# Editing a nanobody against a Halobacteriovorax response regulatory domain

The target was a response regulatory domain-containing protein from an unclassified Halobacteriovorax; the sequence used may represent one domain of it.

Target sequence: MKFSGKMVLVVDDDERFIRLMKLYLEELDLIVESCESLKETYEVLDTYSPDLVLLDLNMTNEFGGEFLVLRNENKKLKKIPVCICSANQDYMIAKTVIDLGVNDYIVKPVEKDLLLKKVSKILKRSEV

Starting nanobody (VHH): EVQLVESGGGLVQAGGSLRLSCVASGISSRLILMAWYRQPPGNERDWVATIYKDDTEYADSVKGRFTVSRDNAKNTLYLQMNSLEPEDTATYYCWDYFFRIWGQGTLVTVSS

Predicted starting complex, target first:
């Protein structure tokens, strides 16, 4: 299934991971943009609204979950679907971010077919 | 900005009890996912306990002796420490996982 014209924002400070996500998501004909920090992410989201945020939890000097807290207090940002993509396997952290209303959670390392399936599912729901 | 201030530390005899407090301040403080850590003299910080809503987890070394709780109306996190042992001697820190903020610490000394 193709999602031409839709945009995914990848928030992750790992350049190799960002390149991998761009490669994988091209198969869905998605526009892929990236941010390497939460500060950059907030600046970008002031300018435009992506159709999905692919969010890493463990970035240098930052916890990506902070974004979820602030997102849930902002009516505009709360409408944007979020999928977590993180190496974190801590049960309490995972439970907490799910309770904060993320749309899905993917544990790194990311398998292409699983990524495309989960992203496609999220983007189909937002079309309805 | 969020700030965390611990208090309640002091000198106590083995077998005694202490209650530590961590007061959060700032517009964004929510006490969503909070933890207690401790740093024994000359050592690294060790995880003690984590709390999210009513869910708690404890390090094996403190399980059954320590209880973490919170009072959202006061923006305060508590650590009730019972049956203290000399090995519990450390500076205790609260940690806000979402904003990655440490408190300044409160020293607990357990004498034998």
């Amino acid at each position: 299934m193709k999602f031409s014209g839709k945009m995914v924002l990848v928030v992750d400070d790992d350049e190799r991971f960002i390149r991998l996500m761009k490669l994988y998501l091209e198969e869905l004909d998605l526009i892929v943009e990236s941010c390497e920090s939460l500060k950059e992410t907030y600046e970008v989201l002031d300018t435009y609204s992506p159709d999905l945020v692919l969010l890493d939890l463990n970035m240098t000097n930052e916890f990506g979950g902070e974004f979820l807290v602030l997102r849930n207090e902002n009516k505009k940002l709360k409408k944007i679907p979020v999928c977590i993509c993180s190496a974190n396997q801590d049960y309490m952290i995972a439970k907490t971010v799910i309770d904060l209303g993320v749309n899905d959670y993917i544990v790194k390392p990311v398998e292409k077919d699983l990524l495309l399936k989960k992203v496609s599912k999220i983007l189909k729901r937002s079309e309805v | 900005e969020v700030q965390l201030v611990e208090s309640g530390g002091g000198l106590v005899q083995a077998g005694g009890s202490l209650r530590l407090s961590c007061v959060a301040s700032g517009i964004s403080s929510r006490l969503i996912l909070m933890a207690w850590y401790r740093q024994p003299p000359g050592n690294e910080r060790d995880w003690v306990a984590t709390i999210y809503k009513d869910d708690t987890e404890y390090a094996d070394s403190v399980k059954g002796r320590f209880t973490v709780s919170r009072d959202n109306a006061k923006n305060t996190l508590y650590l009730q420490m019972n049956s203290l042992e000399p090995e519990d001697t450390a500076t205790y820190y609260c940690w806000d996982y979402f904003f990655r903020i440490w408190g300044q610490g409160t020293l607990v000394t357990v004498s034998s």

The site comprised helical stretches of the target from Gly65 to Glu73 and from Tyr91 to Leu100, together with loop residues Asn61, Glu62, Phe63 and Asp90. All structures and outcomes described here were computed, and none was measured. Residues are numbered sequentially along each chain, without an antibody numbering scheme. The starting nanobody, which could not be placed reliably on the target, served as the first best design so far.

## 1. Y52P/T56Y

The CDR2 edits Y52P/T56Y left predicted binding about the same and were not kept. They removed an aromatic ring at one position and added one nearby, but the binding mode remained uncertain, so no contacts could be assigned.

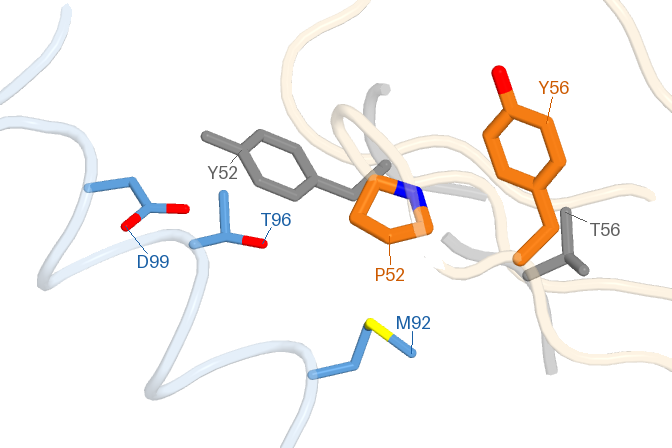
Y52P/T56Y with target Met92, Thr96 and Asp99; in close-ups, old side chains are gray, new ones orange and target residues blue. Dashes in these pictures mark polar contacts in a single prediction; the description keeps to bonds found in a majority of the models.

## 2. Y52F

Y52F in CDR2 was predicted to impair binding and was dropped. It removed the hydroxyl while preserving the ring. Neither version had a dependable pose from which to explain the decline.

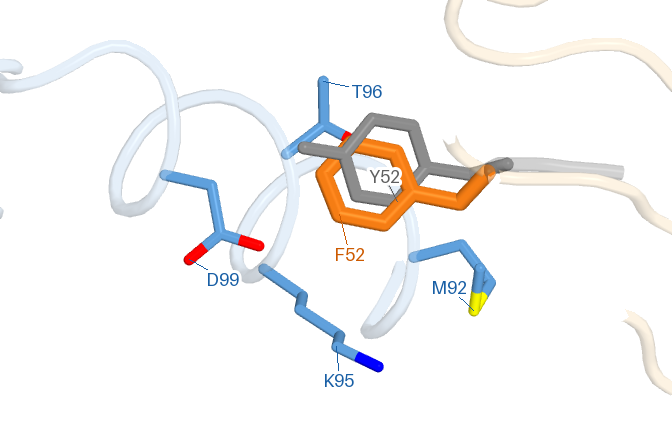
Y52F with target Met92, Lys95, Thr96 and Asp99.

## 3. K53R/F98Y

With K53R/F98Y, the modelled interface deteriorated, and both edits were discarded. The first preserved a positive charge in CDR2, and the second added a hydroxyl to a CDR3 ring. Placement stayed unresolved, and their effects could not be separated.

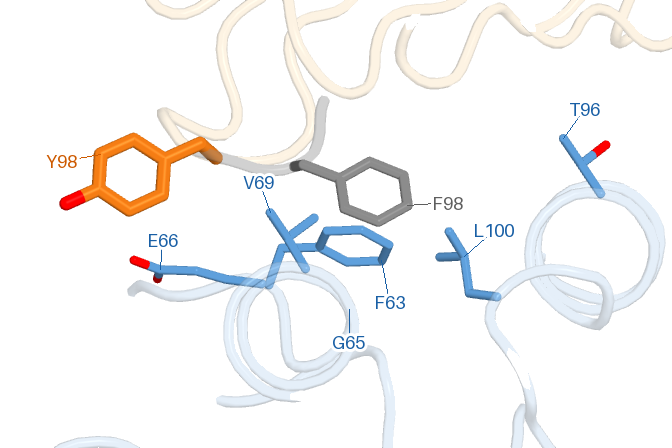
F98Y with target Phe63, Gly65, Glu66, Val69, Thr96 and Leu100.

## 4. L33M

L33M was predicted to weaken binding and was not retained. Methionine offered a more flexible, unbranched hydrophobic side chain in CDR1, but there were no trustworthy contacts to account for the result.

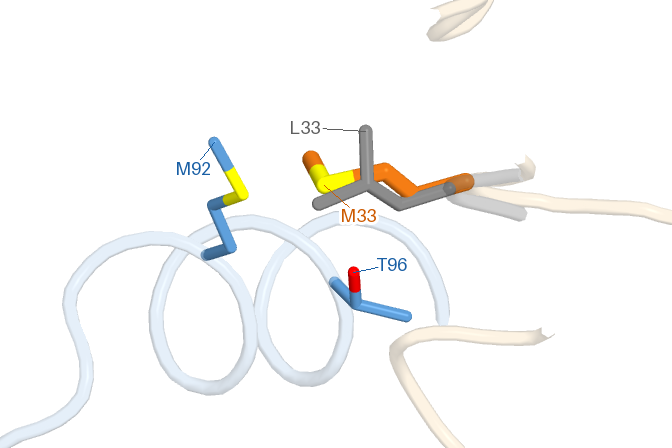
L33M with target Met92 and Thr96, the old binder laid onto the new pose.

## 5. K53L

Predicted binding also weakened with K53L, leaving the starting sequence as the best design so far. Exchanging a CDR2 charge for a hydrophobic group did not settle the pose, and the cause of the loss was unclear.

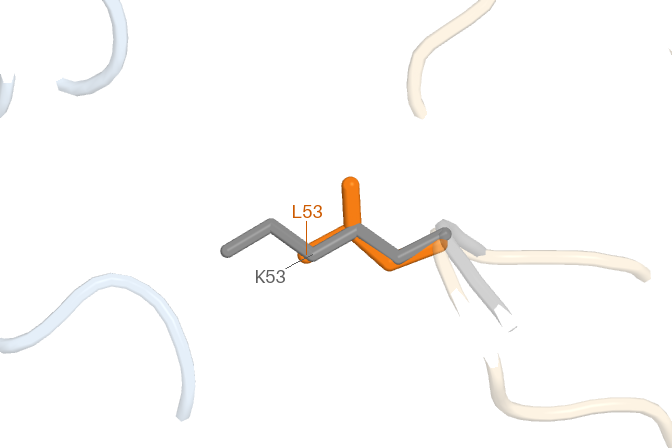
K53L, the old binder laid onto the new pose, with no target residue close enough to be drawn.

## 6. Y52S/Y97F

Y52S/Y97F was predicted to improve binding greatly and became the best design so far. A defined pose emerged, with binder Ser52 in CDR2 against target Met92 and binder Phe97 in CDR3 against target Ile93.

The small serine may have let CDR2 approach the helix, while phenylalanine may have suited a nonpolar neighbor by having no hydroxyl to bury. Neither edit was tested alone, so the gain belonged to the pair.

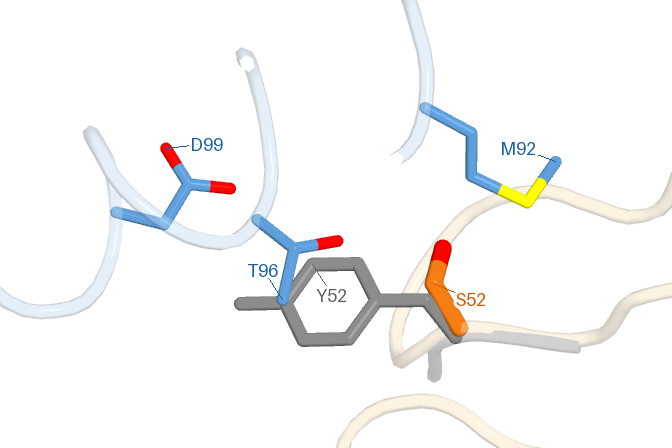
Y52S with target Met92, Thr96 and Asp99.

## 7. I51P

The modelled interface deteriorated sharply with I51P, which was rejected. Binder Ile51 in CDR2 had only grazed target Met92, yet the variant lost its defined pose. Proline restricts the backbone and lacks an amide hydrogen, so it may have distorted the strand leading into the loop.

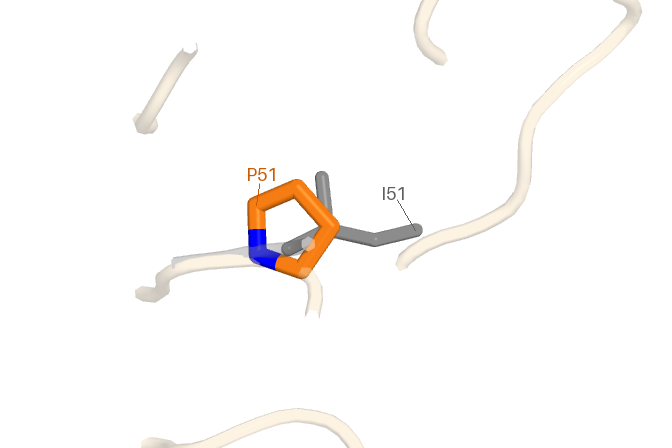
I51P, the variant laid onto the earlier design's pose, with no target residue close enough to be drawn.

## 8. I32L

I32L was predicted to strengthen binding and joined Y52S/Y97F in the best design so far. In CDR1, Ile32 had rested against target Val69, whereas Leu32 met target Leu100. The two side chains are equally large and both hydrophobic, which suggested that the shifted branch point gave a better fit.

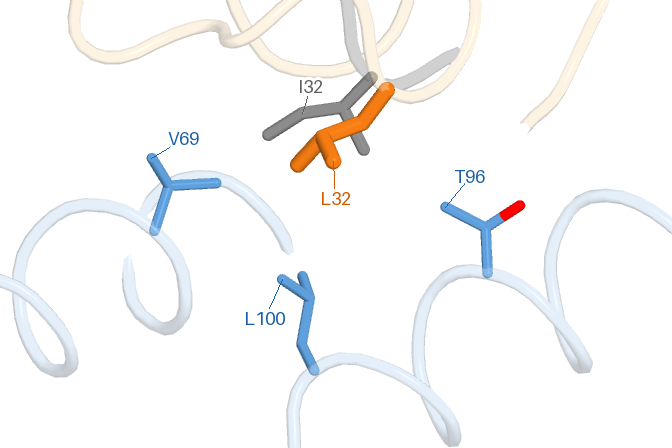
I32L with target Val69, Thr96 and Leu100.

## 9. L33Y/F99M

L33Y/F99M was predicted to impair binding severely and was set aside. Binder Leu33 in CDR1 had packed against target Met92 and Ile93, and binder Phe99 in CDR3 against target Glu66 and Val69. The variant had no reliable pose. Tyrosine may have crowded one helix, or methionine may have covered the other less well than a flat ring.

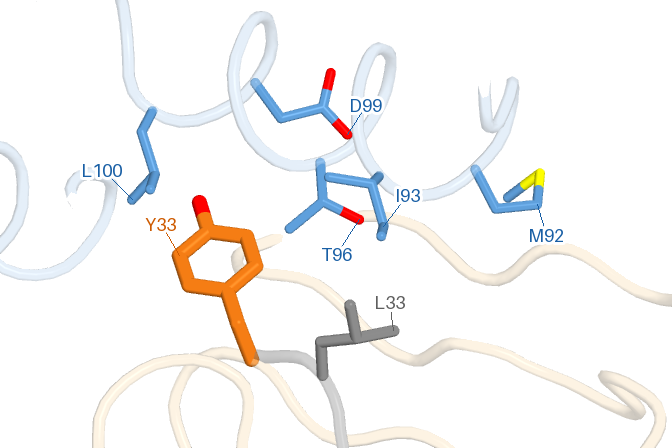
L33Y with target Met92, Ile93, Thr96, Asp99 and Leu100.

## 10. L33F/F99L

L33F/F99L likewise caused a large drop in predicted binding and was not kept. The pose that had held binder Leu33 on target Met92 and Ile93, and binder Phe99 on target Glu66 and Val69, again became uncertain. Both replacements were nonpolar, so shape probably mattered beyond hydrophobicity, although either position could have been responsible.

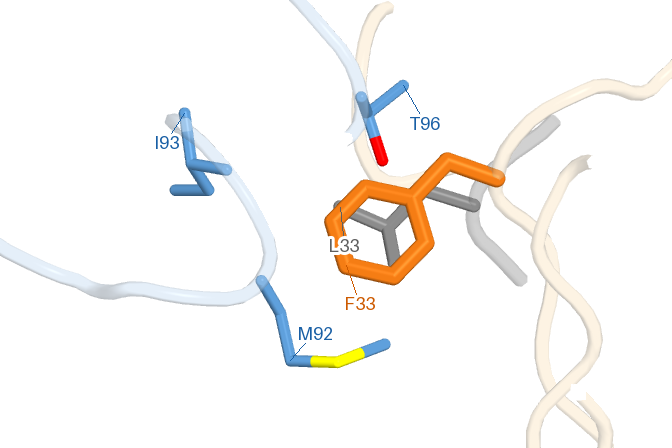
L33F with target Met92, Ile93 and Thr96.

## 11. S52G/E57G

With S52G/E57G in CDR2, the modelled interface deteriorated markedly, and the pair was dropped. Binder Ser52 had lightly touched target Met92 and Thr96; Gly52 brushed only Met92. Binder Glu57 had packed against Met92, whereas Gly57 made no stable contact. The glycines plausibly removed packing surface and also loosened the loop.

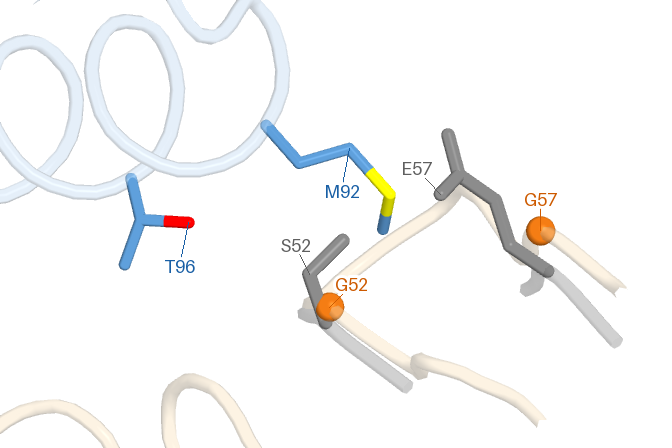
S52G/E57G with target Met92 and Thr96.

## 12. D55G

D55G was predicted to weaken binding substantially and was discarded. Binder Asp55 in CDR2 had lain against target Met92, which glycine scarcely reached. New packing of binder Asp54 on target Lys95 and binder Phe98 on target Val97 did not compensate. The aspartate may have mattered both for covering Met92 and for shaping the turn.

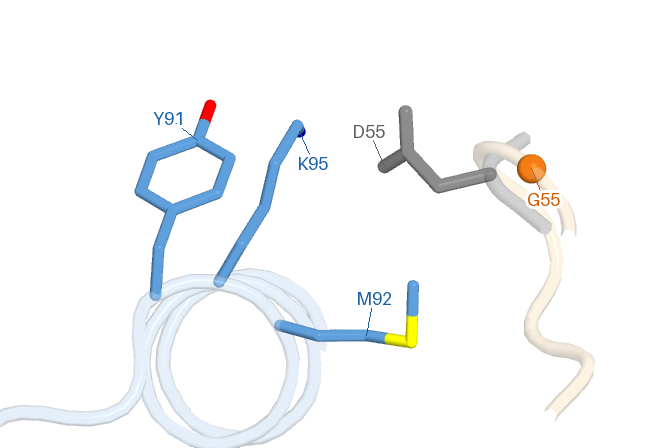
D55G with target Tyr91, Met92 and Lys95.

## 13. S52L/D54W

Predicted binding fell steeply with S52L/D54W, and neither edit was retained. In CDR2, Ser52 had made light contact with target Met92 and Thr96, and Asp54 with target Lys95. The variant could not be placed with confidence. Larger side chains may have crowded the helix, and tryptophan also removed a negative charge near the lysine.

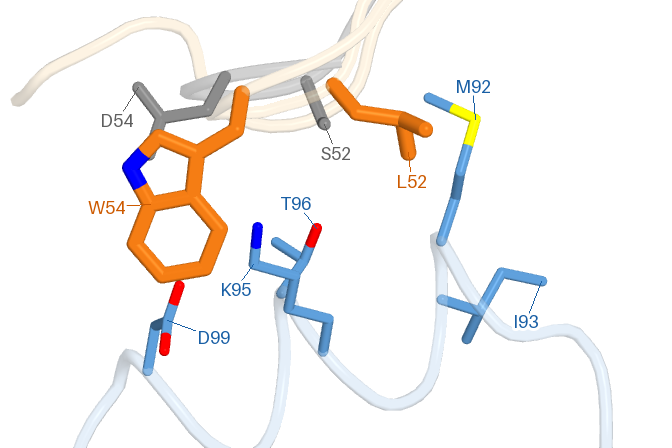
S52L/D54W with target Met92, Ile93, Lys95, Thr96 and Asp99, the variant laid onto the earlier design's pose.

## 14. S29F/I51P

S29F/I51P was predicted to impair binding strongly and was rejected. Binder Ser29 in CDR1 had no persistent target contact, and Ile51 in CDR2 only skimmed target Met92. The pose was lost, as it had been with I51P alone, so the proline was probably sufficient and little could be inferred about Phe29.

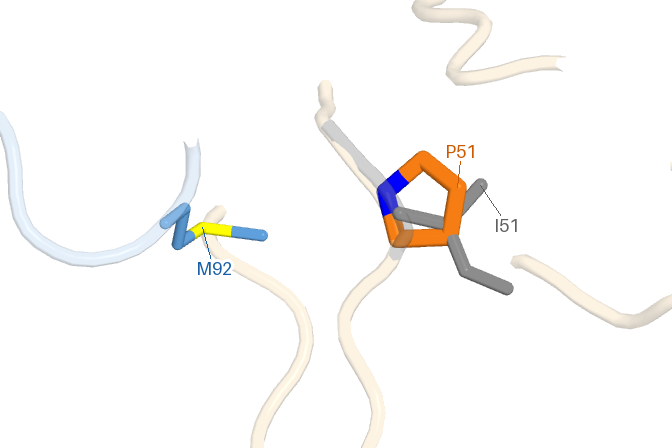
I51P with target Met92, the variant laid onto the earlier design's pose.

## 15. F98L

The modelled interface deteriorated with F98L, which was not carried forward. Binder Phe98 in CDR3 had spanned target Phe63, Gly65, Val69, Thr96 and Leu100, while Leu98 retained only Phe63 and Thr96. Binder Arg100 gained a hydrogen bond to the backbone of target Glu62, but this apparently did not offset the lost packing, including that on Val69.

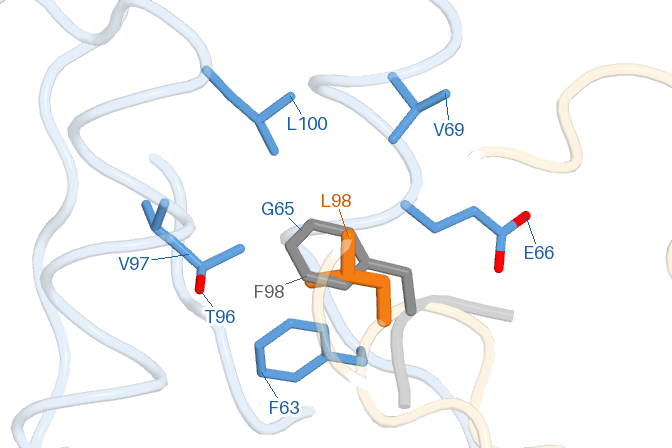
F98L with target Phe63, Gly65, Glu66, Val69, Thr96, Val97 and Leu100.

## 16. S28D

S28D was predicted to weaken binding and was dropped. Binder Ser28 in CDR1 had brushed target Val69, Leu70 and Glu73, whereas Asp28 brushed only Glu73. A carboxylate was probably ill suited to a neighborhood of nonpolar and acidic residues. The hydrogen bond from binder Arg100 to the target Glu62 backbone appeared here too, again without a net benefit.

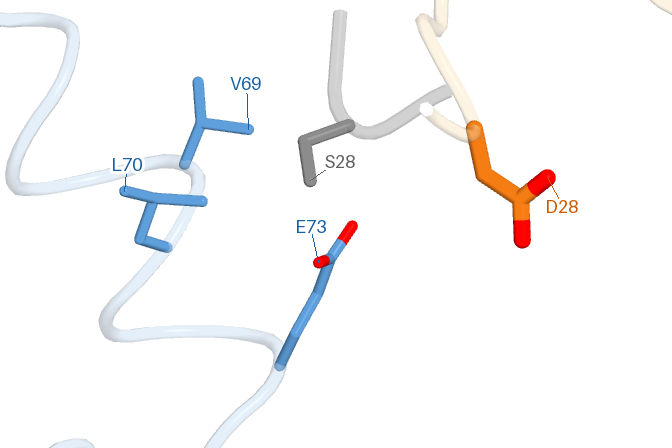
S28D with target Val69, Leu70 and Glu73.

## 17. L32G/L33H

The CDR1 edits L32G/L33H led to a major loss of predicted binding and were discarded. Binder Leu32 had packed against target Leu100, and Leu33 against target Met92 and Ile93. No dependable pose remained. Removing one side chain and making its neighbor a polar ring likely stripped the loop of hydrophobic support.

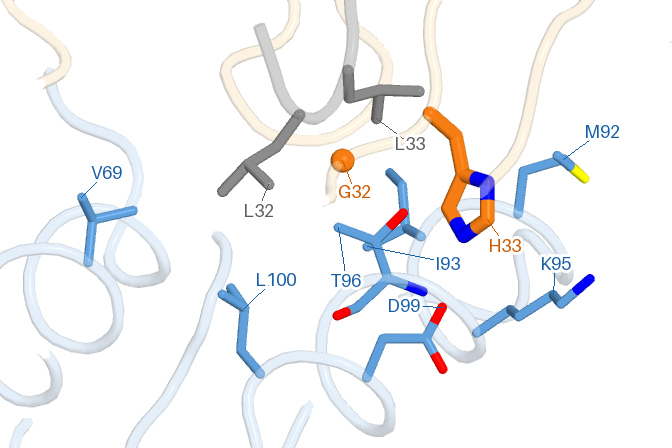
L32G/L33H with target Val69, Met92, Ile93, Lys95, Thr96, Asp99 and Leu100.

## 18. S28L/F98I

S28L/F98I was predicted to improve binding and became the best design so far. In CDR1, Leu28 made no lasting contact, giving up the light touches of serine on target Val69, Leu70 and Glu73. In CDR3, Ile98 packed against target Phe63, Glu66 and Val69, keeping Phe63 and Val69 from the phenylalanine footprint but releasing Gly65, Thr96 and Leu100. Binder Ile27 gained packing on Val69, while binder Leu32 left target Leu100.

Unlike Leu98, Ile98 preserved contact with Val69, and the loops appeared to resettle around that residue. This may have helped, but neither edit was isolated.

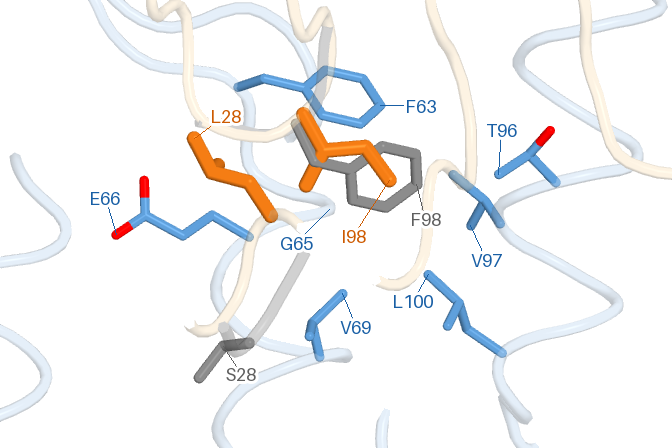
S28L/F98I with target Phe63, Gly65, Glu66, Val69, Thr96, Val97 and Leu100.

## The best design overall

The best design carried S28L/I32L/Y52S/Y97F/F98I. Its predicted binding was far better than that of the starting nanobody, and its interface was modelled with moderate confidence.

Final sequence: EVQLVESGGGLVQAGGSLRLSCVASGILSRLLLMAWYRQPPGNERDWVATISKDDTEYADSVKGRFTVSRDNAKNTLYLQMNSLEPEDTATYYCWDFIFRIWGQGTLVTVSS

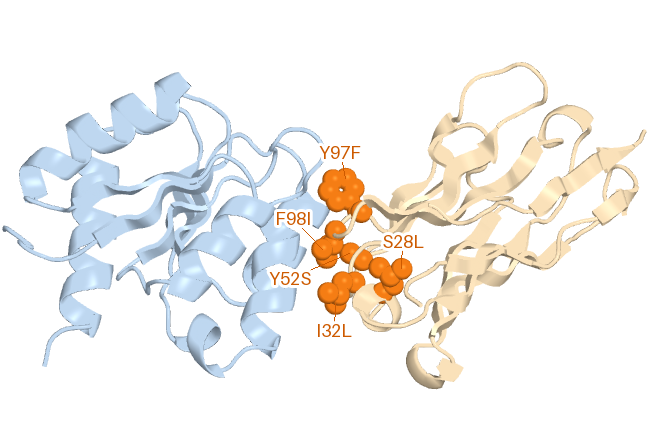
The whole final complex, with the target pale blue, the binder pale orange and side chains that differ from the start as orange spheres.

## What the target wants from a binder

The predictions favored hydrophobic side chains of suitable shape across both helical stretches. Binder Ile27, Ile98 and Phe99 converged on target Val69, with Ile27 and Phe99 also reaching Leu70, and Ile98 and Phe99 reaching Glu66. Binder Phe97 and Ile98 covered target Phe63, while Leu33 and Phe97 covered target Ile93. Leucine was preferred to isoleucine at binder position 32, although its contact did not persist in the final model.

In CDR2, the models favored a small serine at position 52, introduced together with Phe97, and the side chains of Thr50, Asp55 and Glu57 packed around target Met92. Salt bridges joined binder Arg30 to target Glu73 and binder Asp54 to target Lys95, and binder Arg100 rested against target Glu62. Like charges remained close between binder Asp54 and target Asp99, and between binder Glu57 and target Asp90; whether relieving them would help was not established.

The predictions disfavored proline at binder position 51, glycine at 55, aspartate at 28 and leucine at 98. On the less specific evidence of paired edits, they also disfavored rings at 33, replacing Phe99, glycines at 32, 52 and 57, and bulky side chains at 52 and 54.